The starting design is a 93-residue minibinder, modelled against the helices of an HPF/RaiA family ribosome-associated protein from Paludibaculum.

Target sequence: MNLSIRTHGIELTGELQQYVERRIGFALDRYETRLSEVVVYLDDTNGPKGGVDKLCQITAELPGIDRVKILEQNATFAGAVDGAARRLGYRIHQVLRRRRPEDAQHRLHRRAARLESVGGAV

Starting binder: HMSVEDMIDRIFDLFDSGLSPEDEDEVAEFLARLVRRADPEDLVEFFHEYMSPRDFEKLIRIAERLLRRRPERDEKLERFLRLLREYAERFRQ

Modelled complex:
Amino acid sequence: MNLSIRTHGIELTGELQQYVERRIGFALDRYETRLSEVVVYLDDTNGPKGGVDKLCQITAELPGIDRVKILEQNATFAGAVDGAARRLGYRIHQVLRRRRPEDAQHRLHRRAARLESVGGAV
Amino acid sequence: HMSVEDMIDRIFDLFDSGLSPEDEDEVAEFLARLVRRADPEDLVEFFHEYMSPRDFEKLIRIAERLLRRRPERDEKLERFLRLLREYAERFRQ
Repeated sequence: MNLSIRTHGIELTGELQQYVERRIGFALDRYETRLSEVVVYLDDTNGPKGGVDKLCQITAELPGIDRVKILEQNATFAGAVDGAARRLGYRIHQVLRRRRPEDAQHRLHRRAARLESVGGAV
Repeated sequence: HMSVEDMIDRIFDLFDSGLSPEDEDEVAEFLARLVRRADPEDLVEFFHEYMSPRDFEKLIRIAERLLRRRPERDEKLERFLRLLREYAERFRQ
């Protein structure tokens, strides 16, 4: 699993980078062999206005299955990252639980082979 | 019909779709069934792990409405709501 952090209009401090790496690493540890790329985008959408204006977008690639995207906002980057990490963990769980299109096609193929062997055996 | 896992999965889908008033009623119905089928603390720990703080607070509000509408005392739902409120403090530093 490769983790990348990108920022727009803000400085990626060492402290923020370490937090993101630890928080995302913890959330995705159980899926490490299922993921190829994880990209975290951080943006300050309102700047000086304040409020709920820190954006975290995470894109996670599940090879051969799907690409997952989570968007979370918070008053702080740590809060946005935390919320995004929580939601990402469950979204990957859902995608893996809900069988890939390849599995659906493979099951249909096995049914066809099974029918052919029963009917053709005579 | 639905397994515990299927009901939880549906709840997360409803939160991700933006929670219309009808969606909130559906979440409440699933919560009422879930607290009978799984340990309330296990449910709260699961929701706390996988929900953003904002969605978790919405879940609390839905559970509060559900409890107010119960015709009889519901000790499992009361415990579930108490645990939700306790776990909500863990988002704050």

Binder residues I8 and F12 in helix 1, and F46 and Y50 in helix 3, gather around target Y90. Acidic side chains along helix 1 pair with target R87, R91, R97 and R98, while binder F91 in helix 5 rests against target R86. All structures and binding outcomes here are computed, not measured. Each round mutates the working design, the best so far.

Q: Suppose F to E at position 46, E to T at 49 and Y to E at 50 were present. Would this become a poorer binder?

A: Yes, a far poorer one is predicted, with no reliable pose. Binder F46 and Y50 originally cover target Y90, and binder E49 pairs with target R30. Glutamates probably substitute badly for the rings, though the mutations' effects cannot be separated.

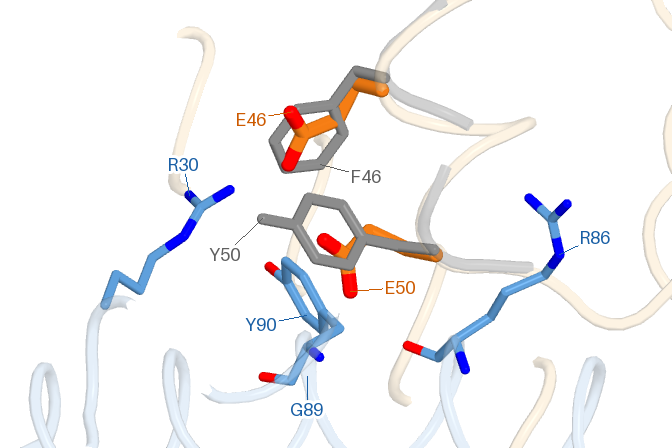
Y to E at 50 and F to E at 46, overlaid on the earlier pose near target R30 and Y90, with old side chains gray, new ones orange and target residues blue. In every panel, a dashed line is a polar contact in that particular model; the text counts only contacts that most of the models share.

Q: Is binding better after D to E at position 16, H to V at 48 and E to R at 49, or not?

A: It is predicted to be worse, and the pose is uncertain. Previously, binder D16 pairs with target R87 and R91, and binder H48 makes a backbone hydrogen bond with target R86. Reversing the charge at 49 plausibly turns attraction to target R30 into repulsion.

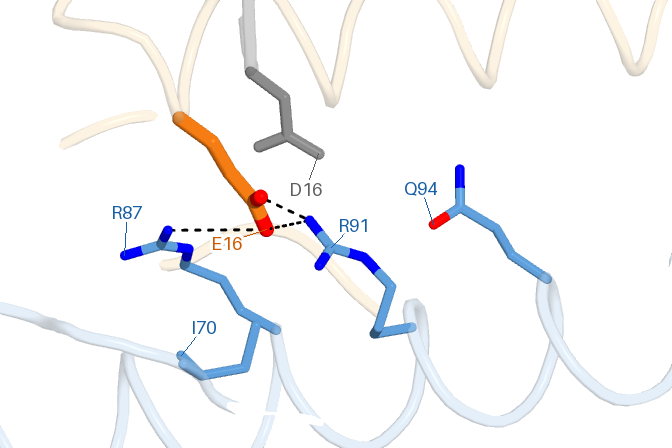
D to E at 16, with target R87 and R91.

Q: If the variant with I to V at position 8 and F to T at 12 were made, would it lose grip?

A: Yes, its predicted grip loosens greatly, and no dependable pose emerges. Both original side chains lie against target Y90, so shrinking them together probably leaves that ring poorly covered.

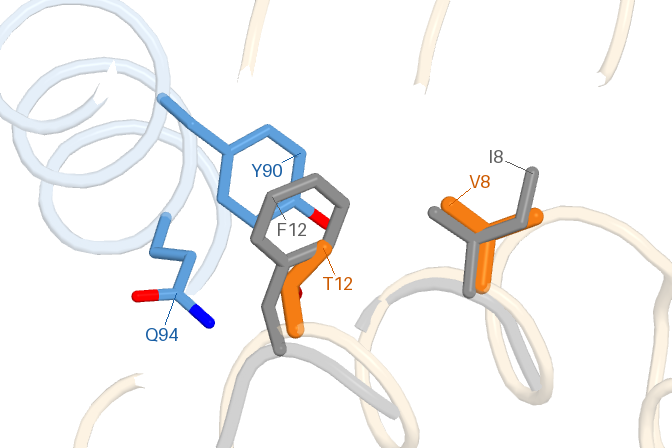
F to T at 12 and I to V at 8, overlaid on the earlier pose beside target Y90.

Q: If we swap in D to E at position 9, E to K at 49 and F to L at 91, does the binder hold on any differently?

A: Yes, its modelled hold is much weaker, with no trustworthy pose. Binder D9 originally hydrogen-bonds to target Y90 and Q94 and pairs with R98. A longer acid may fit badly there, but the charge reversal at 49 or the lost ring at 91 could also be responsible.

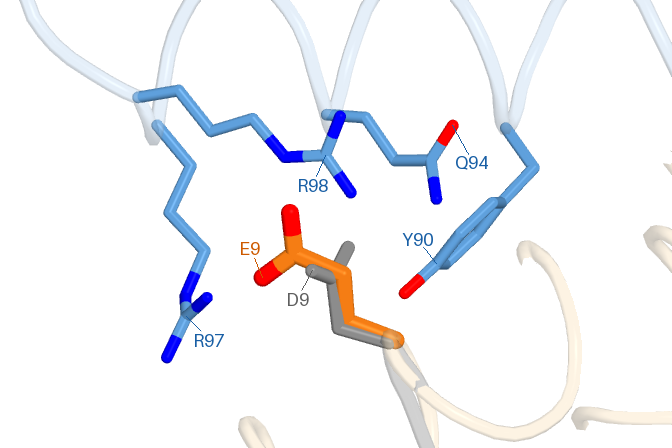
D to E at 9, overlaid on the earlier pose near target Y90, Q94 and R98.

Q: True or false: D to N at position 6 with E to Q at 49 would boost affinity.

A: False; predicted affinity goes down. Neutralizing these helical acids removes their salt bridges to target R97 and R30, respectively. Binder Q49 gains a backbone hydrogen bond with target R86, apparently too little compensation. The starting design remains the working design.

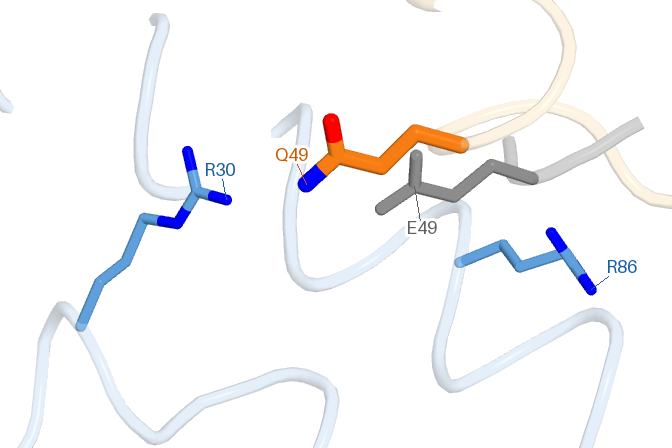
E to Q at 49, with target R30 and R86.

Q: Suppose F to H at position 12 and D to E at 42 were present. Would this become a poorer binder?

A: No, a better one is predicted, and both mutations are kept. Binder H12 lies against target Y90 as phenylalanine does, while position 42 in helix 3 has no consistent target contact either way. Histidine's polar ring may suit these charged surroundings, but the contacts do not explain the gain.

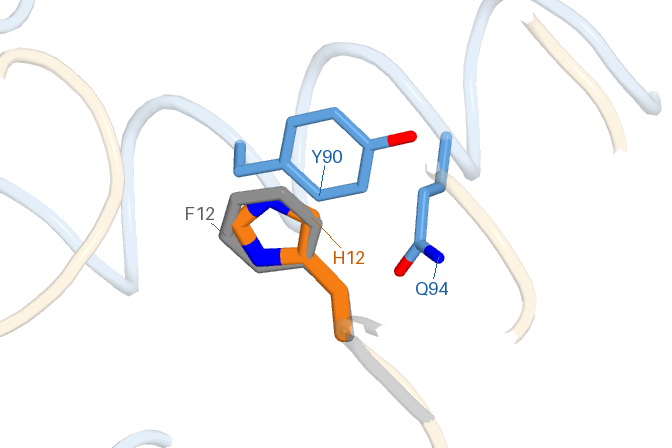
F to H at 12 beside target Y90 and Q94, with the old binder overlaid on the new pose.

Q: Is binding better after E to D at position 5 and H to Y at 48, or not?

A: Better, yes, by prediction, and both join the working design. Binder D5 retains the salt bridge to target R97. Binder Y48 keeps its backbone hydrogen bond and now also leans on target R86, plausibly because a broad ring suits arginine's flat, charged end. Binder Y50 gains a hydrogen bond to target Y31, though some helix 1 contacts fade.

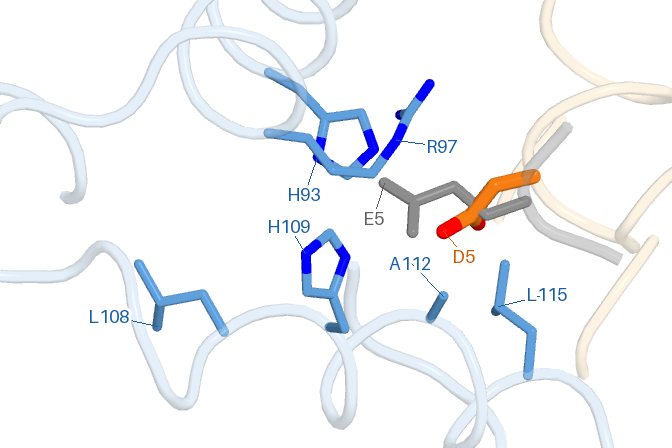
E to D at 5, with target H93 and R97.

Q: If the variant with H to F at position 12 and E to D at 42 were made, would it lose grip?

A: Yes, its computed grip loosens. Binder F12 still meets target Y90, and position 42 trades contact with target V118 for a salt bridge to R111. However, the pose moves and the bond to target Y31 disappears. This reversal supports keeping binder H12 and E42, without showing which matters.

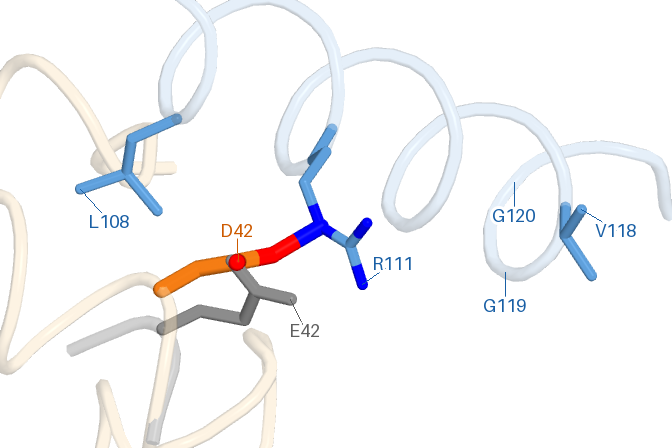
E to D at 42, with target R111 and V118.

Q: If we swap in H to W at position 1, A to V at 38 and P to Q at 53, does the binder hold on any differently?

A: Yes, it is predicted to hold on better, and all three carry forward. In a binder loop, V38 settles against target L115, which alanine only grazes. That hydrophobic contact may help, although it is not tested alone. Neither terminal W1 nor Q53 in helix 4 touches the target consistently.

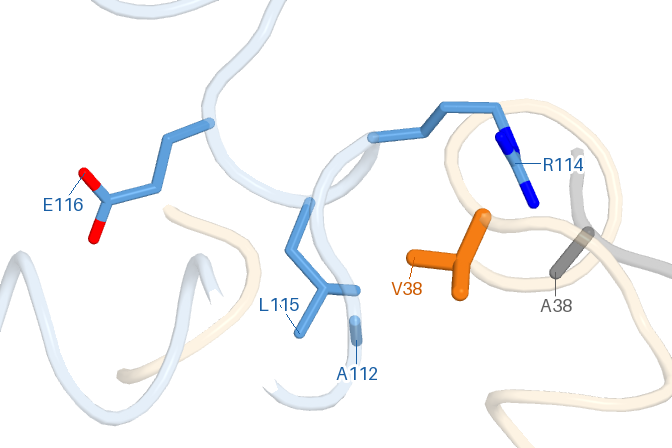
A to V at 38, with target R114 and L115.

Q: True or false: D to W at position 16 with F to V at 91 would boost affinity.

A: False; predicted affinity falls sharply, and the binder cannot be placed reliably. Tryptophan cannot replace binder D16's salt bridges to target R87 and R91, and valine offers target R86 less surface than phenylalanine. Either loss could contribute.

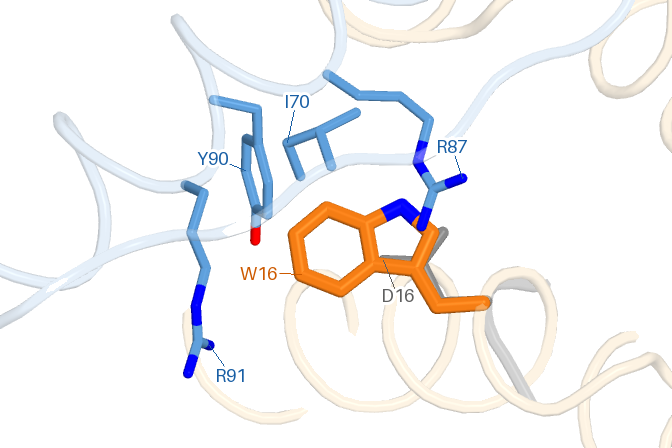
D to W at 16, with target R87 and R91.

Q: Suppose I to V at position 8, V to I at 38 and F to W at 91 were present. Would this become a poorer binder?

A: Yes, a poorer one in the model. Binder W91 stays against target R86 and adds a hydrogen bond to D82. But binder V8 hardly reaches target Y90, and binder I38 loses target L115, which may outweigh the new bond.

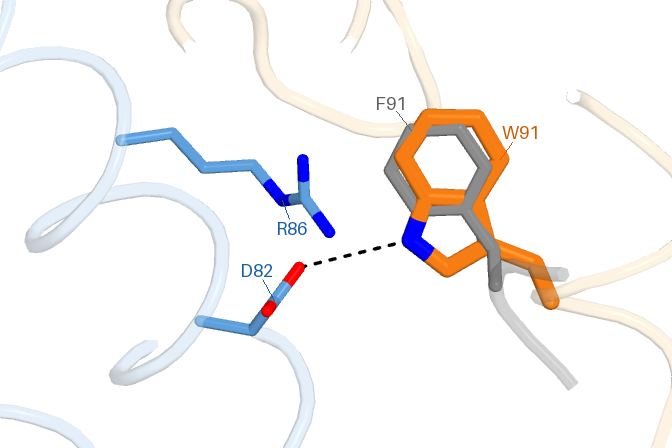
F to W at 91, with target D82 and R86.

Q: Is binding better after V to Y at position 4, F to Y at 46 and Y to F at 50, or not?

A: No, predicted binding is worse. Binder Y4 and Y46 reach target L108, and Y46 hydrogen-bonds to target H93. Yet binder F50 lacks the hydroxyl that bonds to target Y31, and the binder shifts, losing its R97 salt bridge from position 5 and its contact with target L115. The additions seem not to offset these losses.

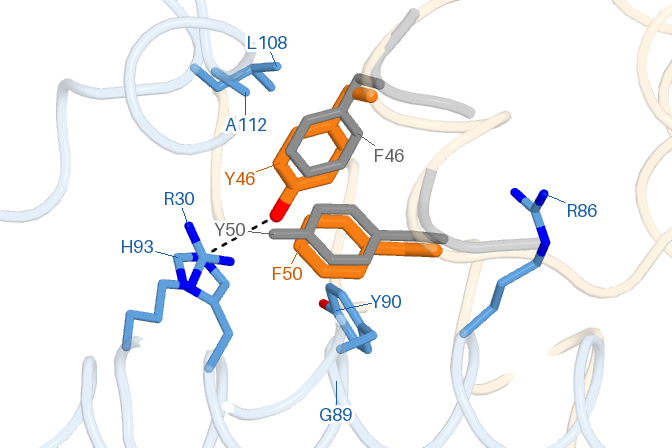
Y to F at 50 and F to Y at 46, with target Y90, H93 and L108.

Q: If the variant with V to L at position 4, D to N at 5 and D to E at 39 were made, would it lose grip?

A: Yes, its grip is expected to loosen. Binder N5 avoids a like-charge encounter with target E116 but forfeits the salt bridge to R97, probably a poor trade. Binder L4 and E39 make no lasting target contact, and the altered pose separates binder V38 from target L115.

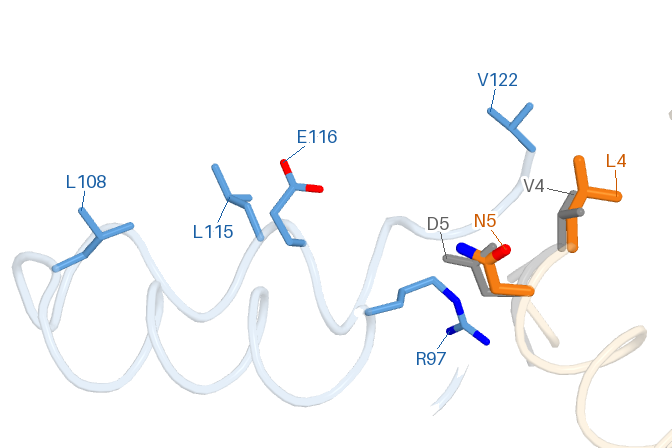
D to N at 5 and V to L at 4, with target R97, L115 and E116.

Q: If we swap in Y to R at position 48 and F to E at 91, does the binder hold on any differently?

A: Yes, it loses much of its predicted hold. Both original rings rest against target R86. Binder E91 forms a salt bridge there, but binder R48 brings a like charge close, and the pose moves. Repulsion and lost ring packing are both plausible causes.

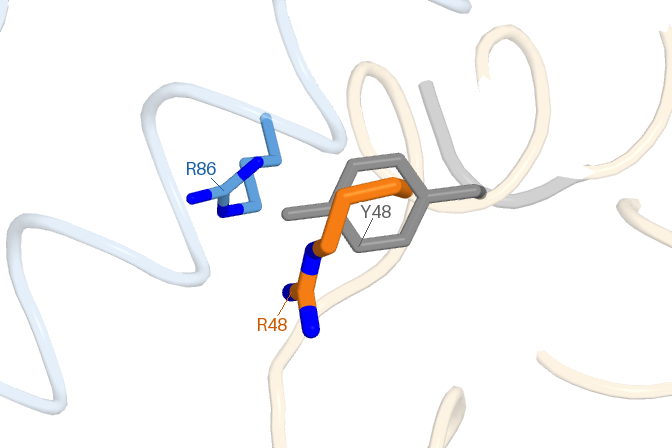
Y to R at 48, with target R86.

Q: True or false: Y to K at position 48 with Y to R at 50 would boost affinity.

A: False; computed affinity drops steeply, leaving no credible pose. The tyrosines supply packing around target R86, G89 and Y90, plus hydrogen bonds. Replacing them with positive side chains probably sacrifices that fit and repels the arginine-rich surface.

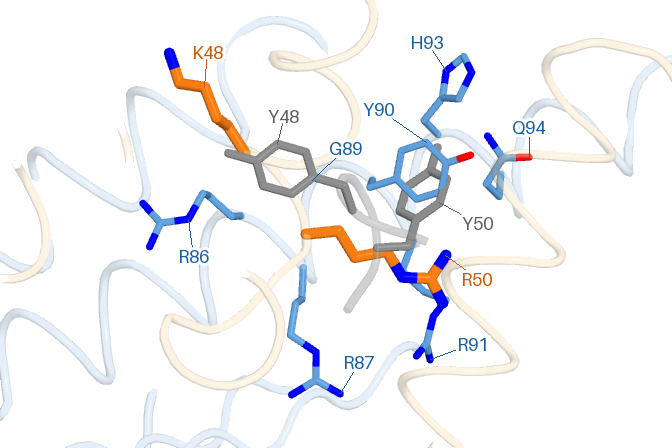
Y to R at 50 and Y to K at 48, with target R86, G89 and Y90.

Q: Suppose Y to E at position 48 and F to W at 91 were present. Would this become a poorer binder?

A: Yes, a much poorer one is predicted. Binder E48 forms a salt bridge to target R86, but tyrosine's packing is gone and binder W91 only brushes that arginine. Binder F46 also leaves target Y90. Opposite charge apparently cannot replace the close ring contacts.

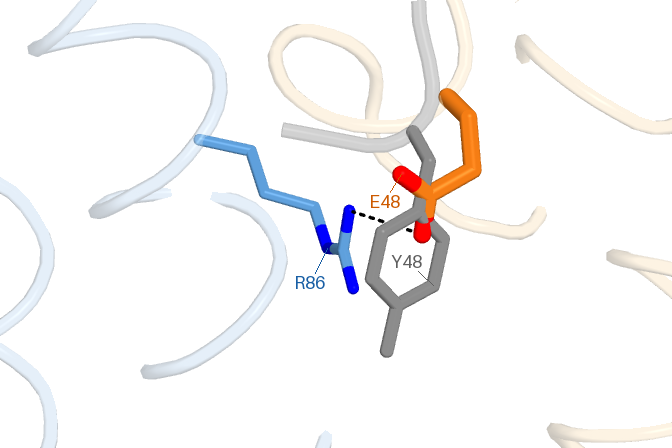
Y to E at 48, with target R86.

The best design overall comes from round 9. It carries W1, D5, H12, V38, E42, Y48 and Q53, has a confidently modelled interface, and is predicted to bind far better than the start.

Final binder: WMSVDDMIDRIHDLFDSGLSPEDEDEVAEFLARLVRRVDPEELVEFFYEYMSQRDFEKLIRIAERLLRRRPERDEKLERFLRLLREYAERFRQ

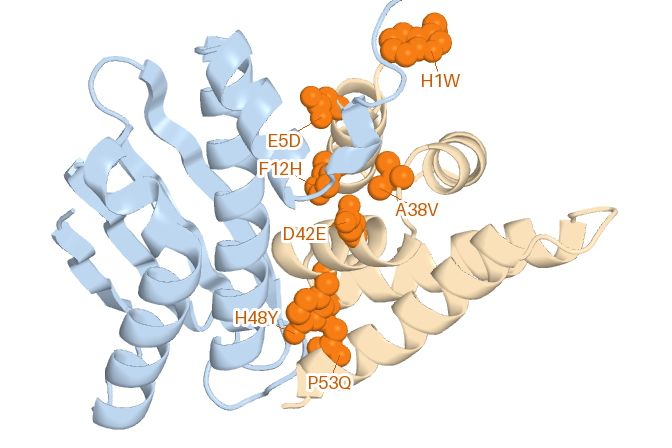
The final complex, with the target pale blue, the binder pale orange and side chains that differ from the start as orange spheres.

Because mutations come in groups, individual preferences remain inferences. The predictions favor surrounding target Y90 with binder I8, H12, F46 and Y50, keeping the last one's hydroxyl for target Y31. They favor aromatic rings at binder 48 and 91 against target R86, and a compact valine at 38 beside target L115. Around this core they favor acids: binder D5 and D9 toward target R97 and R98, binder D13 and D16 toward target R91 and R87, and binder E49 toward target R30 and R111. They disfavor shrinking the side chains around target Y90, neutralizing or reversing those acids, and replacing the interface rings with charged residues, even where a new salt bridge forms.